Client: The target is a fused DSP-PTPase phosphatase/NAD kinase-like protein from Kordiimonas sp.

Target sequence: MKWLLVICAVLFTANASLAQQSLPPLEVPNVRQPAPNLITGGHPTRSDLEALKDTGVTTLINLQGLEESSLDEAAIADELGLRYIALPVTSRNDLTFENAEKLDAALKLAEGPTFLHCASGNRVGALMALRAFHVQKMSPSEAMKVGAEAGLTSLTSTVDELISNAREEK

Starting binder: MIYLIEVGKIKNKKELFELFKEVFKKLKKNGNSRFGLYIKDGKLYVLSTNKEQALKAAEIIKRLKKK

A model of the two together, with the target as the first chain:
Amino acid sequence: MKWLLVICAVLFTANASLAQQSLPPLEVPNVRQPAPNLITGGHPTRSDLEALKDTGVTTLINLQGLEESSLDEAAIADELGLRYIALPVTSRNDLTFENAEKLDAALKLAEGPTFLHCASGNRVGALMALRAFHVQKMSPSEAMKVGAEAGLTSLTSTVDELISNAREEK
Amino acid sequence: MIYLIEVGKIKNKKELFELFKEVFKKLKKNGNSRFGLYIKDGKLYVLSTNKEQALKAAEIIKRLKKK
């Protein structure tokens, strides 16, 4: 049986969550699925975007900035009929609770299966941890777990410090 | 609160590319992210959690689109 037929069957059941089927082969770095309707990772190729669409993804949220050559992705998303949200988080100075609120707003606008990405997936994981703490009111330890599940690795100490500092100012 | 402000339609891929380039150039020059961009059904929106940021970003984008 060709994989093409399996993809068609998945599309017929696309009103179900992505959790009903394993992810297709992707070239996305640091790929995770922290929730049934959320895939996280680094920068996708065009082929990755096509595969994600075929799996049932309806929204892209891109945290990359101009210098990361993400401009063609918006055009590809529009061509593929995907919703596209650009929410640049270009440096550690952009790891803020305000940007976590903007990410929360973007996830609510998505209303369906979503691919959330940056260059390597680390800023995604960082902002997901900040959102868990600041918006979802999770404890610091639970917020760090949410971050790790969403791709937080190299920015772990940065996020931990930001959360700790916010608690101490209270 | 989520503020979405429609700022126009996307005429073609070339306009979209140039608009994103100019908008994010202005964002970088100011040293912070003041807004997000949202595209649905060929329409462009400003996204923000702050009303004043959304209105100001929408003004900038509308001016760029008129050029």

Consultant: All structures and binding effects here are computed estimates that experiments would have to confirm.

Client: Take K25W, at a first-helix lysine with no steady target contact. Does it leave binding better or worse?

Consultant: Worse, by prediction, so the starting design stays. The candidate has no reliable docked arrangement, and the contacts don't explain why.

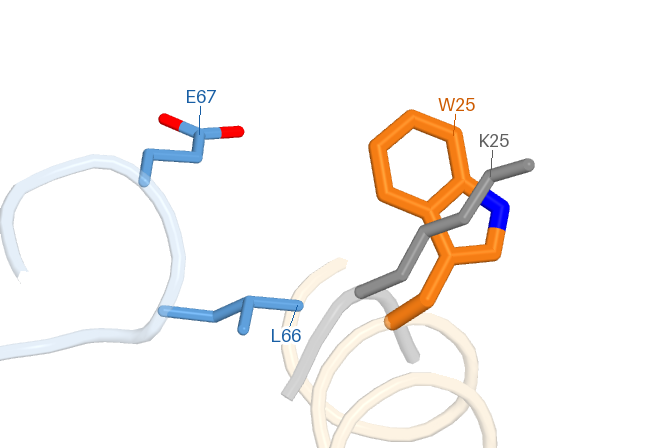
K25W near target Leu66 and Glu67, with the old side chain gray, the new one orange and target residues blue. In every panel, a dashed line is a polar contact in that particular model; the text counts only contacts that most of the models share.

Client: Binder Lys21 grazes target Leu66, while loop residue Arg34 grazes target Lys102 and Thr49 rests on target Glu101 and Lys102. If we swap in K21R+R34G+T49L, does the hold change?

Consultant: Yes, it is predicted to hold better, and all three mutations carry forward. Arg21 packs against Leu66, Gly34's backbone hydrogen-bonds to Lys102, and Leu49 keeps the threonine's partners. Binder Tyr38 also gains a hydrogen bond to target Arg83. Removing a positive charge near Lys102 may help, but credit is shared.

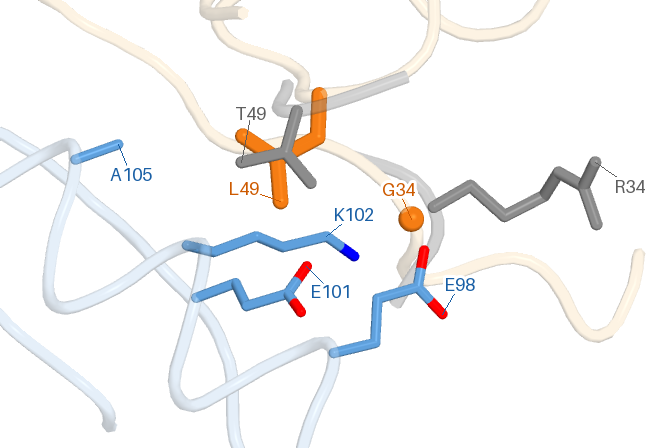
T49L and R34G with target Glu98, Glu101, Lys102 and Ala105.

Client: What verdict would you give R21Y, replacing the arginine lying against target Leu66?

Consultant: Strongly unfavourable: predicted binding falls far, and we keep arginine. No dependable complex emerges. Perhaps this spot accommodates a flexible chain, like lysine or arginine, more easily than a rigid ring.

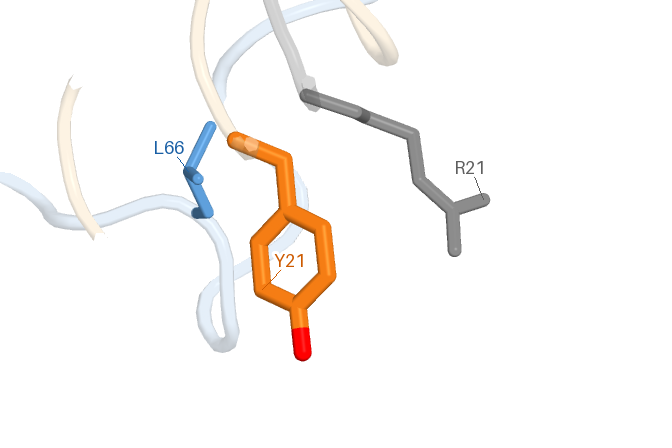
R21Y beside target Leu66.

Client: In which direction does F17S+K40F push binding? Binder Phe17 touches target Asp72, and Lys40, on the second strand, lies against target Arg83.

Consultant: Upward in the predictions, so both are kept. Ser17 contacts target Leu71, and Phe40 packs on target Leu82 and Arg83. Trading a repulsive charge for a ring plausibly helps, though the serine may contribute too.

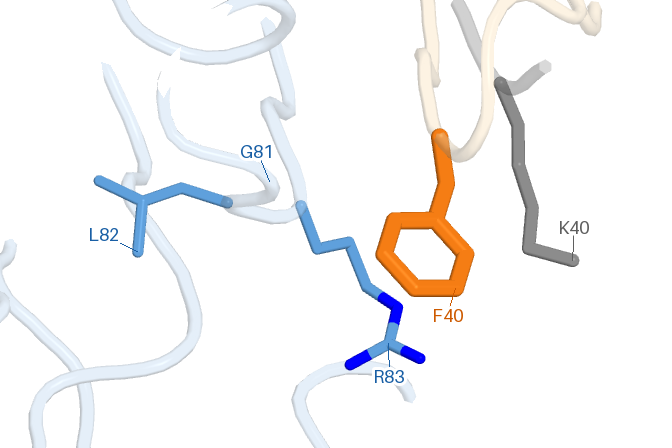
K40F with target Gly81, Leu82 and Arg83.

Client: State how L4I+L37I+L49I alters the interaction. Binder Leu4 has no steady contact, Leu37 pairs backbones with target Ala86, and Leu49 rests on target Glu101 and Lys102.

Consultant: The modelled interaction is diminished, so the leucines stay. Ile4 reaches target Leu109 and the other two keep their partners, leaving the loss unexplained by contacts.

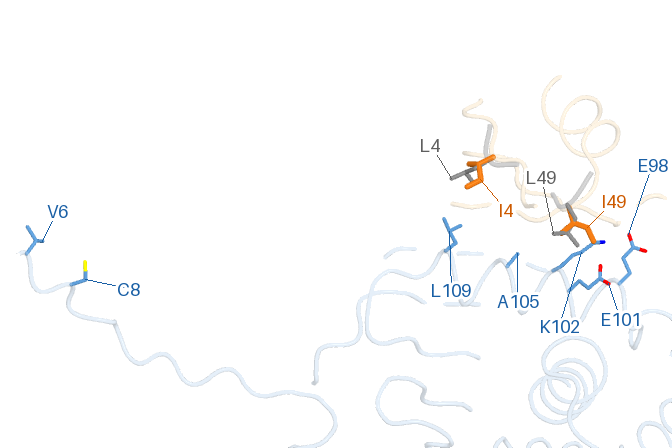
L49I and L4I with target residues including Glu101, Lys102, Ala105 and Leu109.

Client: Does I2V+Y38R do better or worse than the best design so far? Binder Ile2 touches target Ala105 and Leu109. Tyr38 covers target Arg83, Ile85 and Leu109, hydrogen-bonding to the arginine.

Consultant: Far worse, as computed, and both are dropped. The binder finds no convincing placement. Arg38 would bring positive charge beside Arg83 and onto a greasy patch, a likely problem, although shortening Ile2 could also hurt.

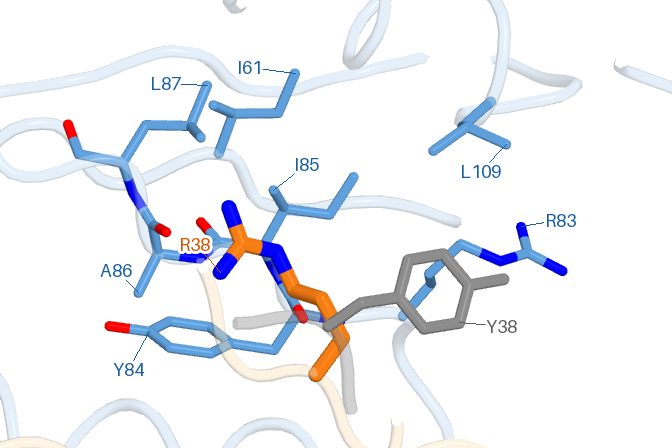
Y38R laid onto the earlier design's pose, near target Arg83, Ile85 and Leu109.

Client: Does the hold change with S17R+F24S+F40E+L49H? Binder Ser17 touches target Leu71, and Phe24 target Leu66 and Pro88. Phe40 covers target Leu82 and Arg83, and Leu49 target Glu101 and Lys102.

Consultant: Yes, it is expected to lose much of its hold, so none is kept. The docking is uncertain. Three nonpolar side chains turn polar together, probably stripping away packing, but no single mutation can be blamed.

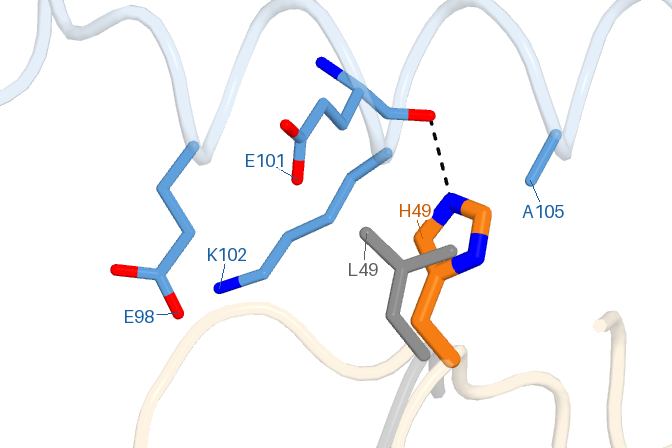
L49H with target Glu98, Glu101, Lys102 and Ala105.

Client: What is your verdict on L49I+L55E? Binder Leu49 still meets target Glu101 and Lys102, while Leu55, in the second helix, has no steady contact.

Consultant: Neutral; predicted binding is about flat, and the design stays unchanged. Ile49 keeps both partners and Glu55 gains none. Isoleucine seems tolerable at 49, hinting that the earlier three-isoleucine candidate suffered at 4 or 37.

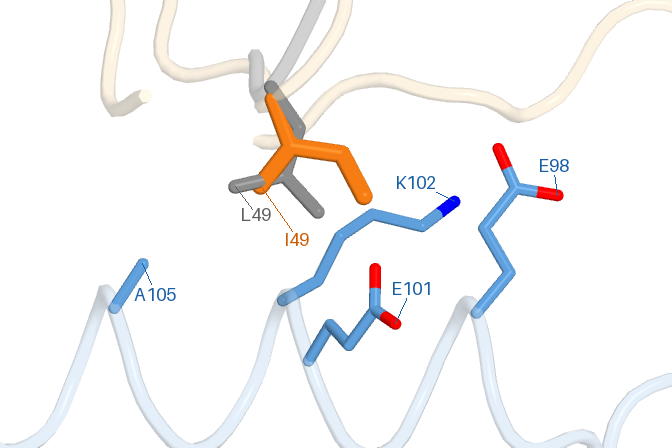
L49I with target Glu98, Glu101, Lys102 and Ala105.

Client: Which way does I39V push binding? Binder Ile39 packs on target Tyr84 and pairs with its backbone.

Consultant: Upward, by prediction, and valine is adopted. It keeps both interactions and adds target Asp78, while binder Leu37 settles against target Ala86. Binder Phe20 loses target Tyr84, and Leu49 target Glu101. The smaller side chain may let this version of the strand seat better.

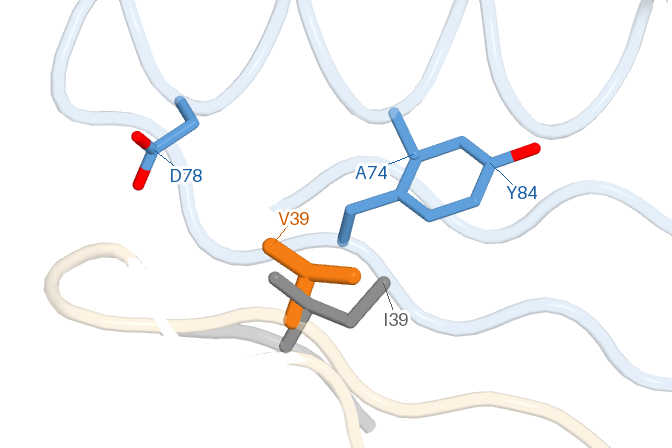
I39V with target Ala74, Asp78 and Tyr84.

Client: How does E15K+F35T+G36I+Y38M alter the interaction? Binder Glu15 has no steady partner, Phe35 touches target Leu66, and Gly36 skims target Ala86 and Pro88. Tyr38 still lies across target Arg83, Ile85 and Leu109.

Consultant: The computed interaction is enhanced, and all four carry forward. The binder shifts, with Ile36 packing on target Leu87 and Lys102. Met38 keeps the tyrosine's packing without its hydrogen bond, Thr35 lets go, and Lys15 brushes target Asp72. Binder Lys13 gains a salt bridge to target Asp78. Filling the space at 36 may help, but its effect isn't isolated.

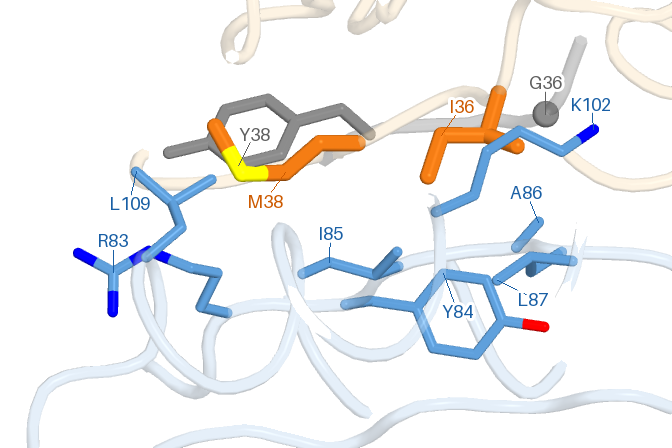
Y38M and G36I with target Arg83, Ile85, Leu87, Lys102 and Leu109.

Client: Is binding better or worse with K13R, at the loop lysine that bridges to target Asp78?

Consultant: Better, the predictions say, so arginine stays. It preserves the salt bridge and packs against target Ala75, Asp78 and Glu79. Its longer reach and broad charged tip probably suit this acidic helix.

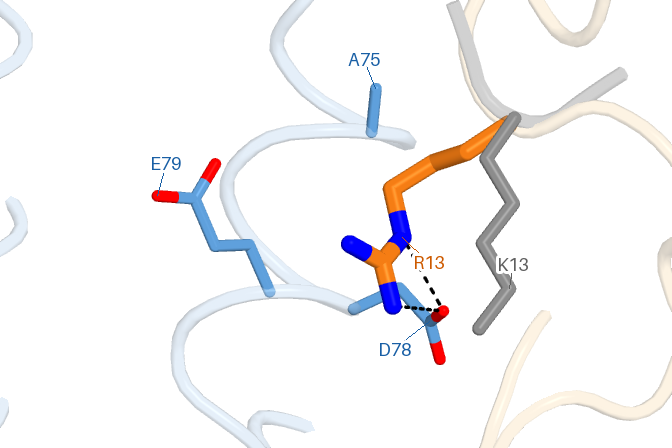
K13R with target Ala75, Asp78 and Glu79.

Client: If we swap in I36F+V39I, does the hold differ? Binder Ile36 touches target Leu87 and Lys102, while Val39 touches target Asp78 and pairs with target Tyr84.

Consultant: Yes, the modelled hold improves, and both are kept. Phe36 adds target Ile85 to the old partners, and Ile39 matches valine's contacts, though binder Met38 loses target Leu109. The ring likely covers this nonpolar patch more fully.

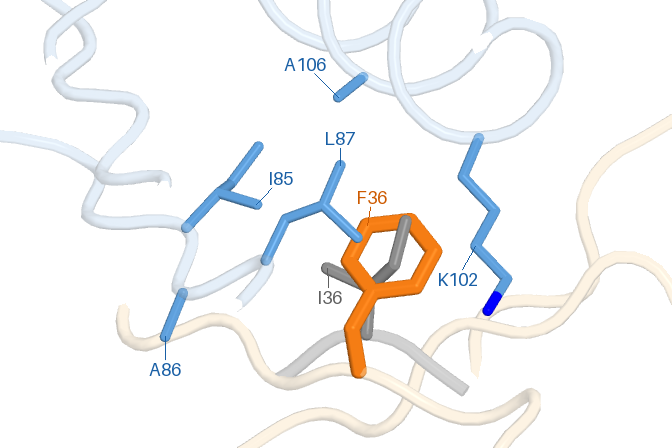
I36F with target Ile85, Leu87 and Lys102.

Client: What verdict does F20V+I39V get? Binder Phe20 spans target Leu66, Ala74, Tyr84 and Ala86, and Ile39 meets target Asp78 and Tyr84.

Consultant: Neutral; expected binding barely moves, so neither is adopted. Val20 only grazes Leu66 and Ala86. Val39 keeps its backbone bond but loses Asp78, which binder Leu16 now touches. Despite its wide reach, Phe20 appears replaceable here, and the contacts don't show why.

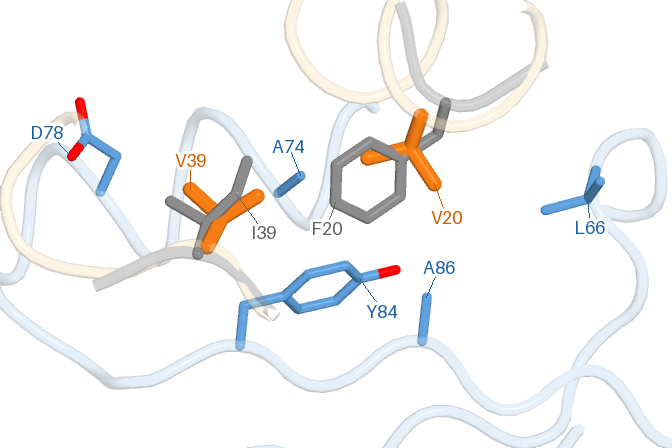
F20V and I39V with target Leu66, Ala74, Asp78, Tyr84 and Ala86.

Client: Where does F36K+L49Y push binding? Binder Phe36 covers target Ile85, Leu87 and Lys102, and Leu49 target Glu101 and Lys102.

Consultant: Steeply downward in the predictions, so both are discarded. Lys36 packs only on Leu87 and brings its charge close to Lys102. Tyr49 loses Glu101, and binder Ser33 loses its backbone hydrogen bond to Lys102. Repulsion and lost packing are likely causes, though the tyrosine may share the blame.

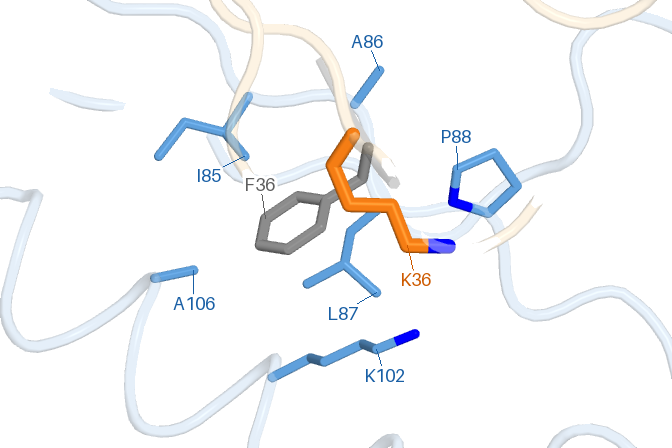
F36K with target Ile85, Leu87 and Lys102.

Client: State what L16K+S33R+L37Y+F40L does to the interaction. Binder Leu16 packs on target Ala74 and Ala75, with a backbone hydrogen bond to target Asp72. Ser33 bonds to target Lys102, Leu37 pairs with target Ala86, and Phe40 covers target Leu82 and Arg83.

Consultant: It is predicted to be greatly diminished, and none is kept. Lys16 leaves its old partners for a salt bridge to target Asp78, while binder Arg13 loses that bridge and nears target Arg46. Binder Ser17 lets go of Asp72, Arg33 has no steady contact, and Leu40 loses Leu82, though Tyr37 stays paired. The new bridge apparently cannot repay these losses.

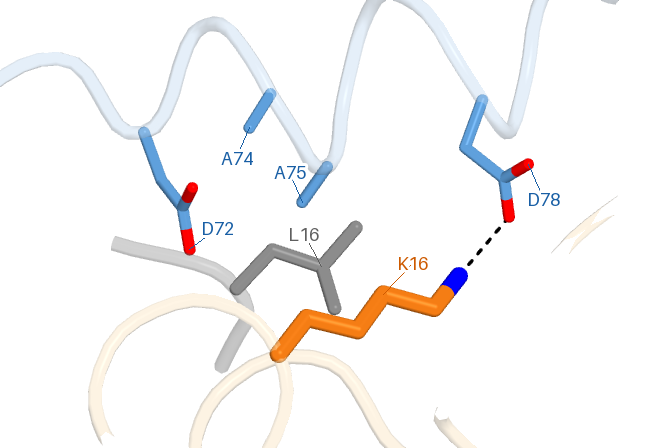
L16K with target Asp72, Ala74, Ala75 and Asp78.

Client: Does I39V alone beat the best design so far, where binder Ile39 touches target Asp78 and pairs with target Tyr84?

Consultant: Predicted binding looks about equal, so isoleucine stays. Valine makes the same contacts. Its earlier advantage seems to have depended on the surrounding design, and the tie suggests Phe36 drove the gain from I36F+V39I.

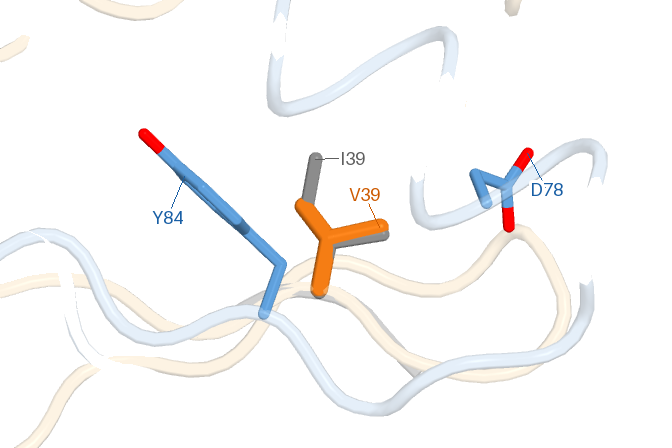
I39V with target Asp78 and Tyr84.

Client: Which design is best overall?

Consultant: The one reached with I36F+V39I, predicted to bind far better than the start, with a confidently modelled interface.

Final binder: MIYLIEVGKIKNRKKLSELFREVFKKLKKNGNSGTFLMIFDGKLYVLSLNKEQALKAAEIIKRLKKK

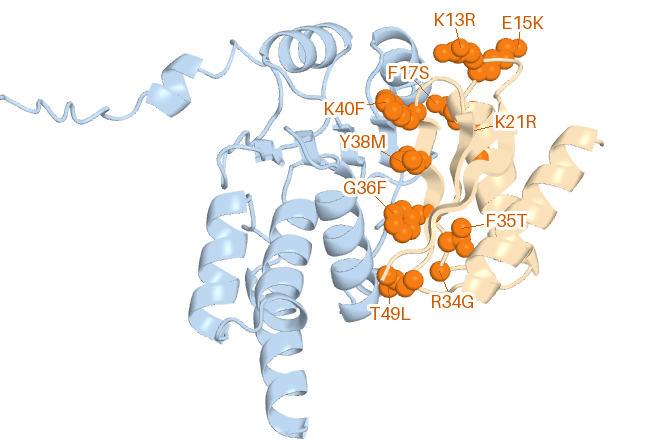
The whole final complex, with the target pale blue, the binder pale orange and side chains that differ from the start as orange spheres.

Client: What does this target want from a binder?

Consultant: The predictions favor a strand that pairs backbones with target Ala86 and Tyr84 through binder positions 37 and 39, with leucine at 37 and isoleucine or valine at 39. Alongside, they favor large uncharged side chains: Phe36 over target Ile85 and Leu87, methionine or tyrosine at 38, and Phe40 against target Leu82 and Arg83.

On one flank, binder Arg13 bridges to target Asp78, Leu16 covers target Ala74 and Ala75, and Ser17 hydrogen-bonds to target Asp72. Binder Arg21 and Phe24 meet target Leu66, while position 20 tolerates valine. On the other flank, small binder residues at 33 and 34 offer backbone bonds to target Lys102, with leucine or isoleucine at 49 packing beside it.

The predictions disfavor tyrosine at binder position 21 and tryptophan at 25. Judging from combined mutations, they also argue against placing positive charge beside target Arg83 or Lys102, and against making the binder's nonpolar contacts at 16, 24, 36 and 40 polar.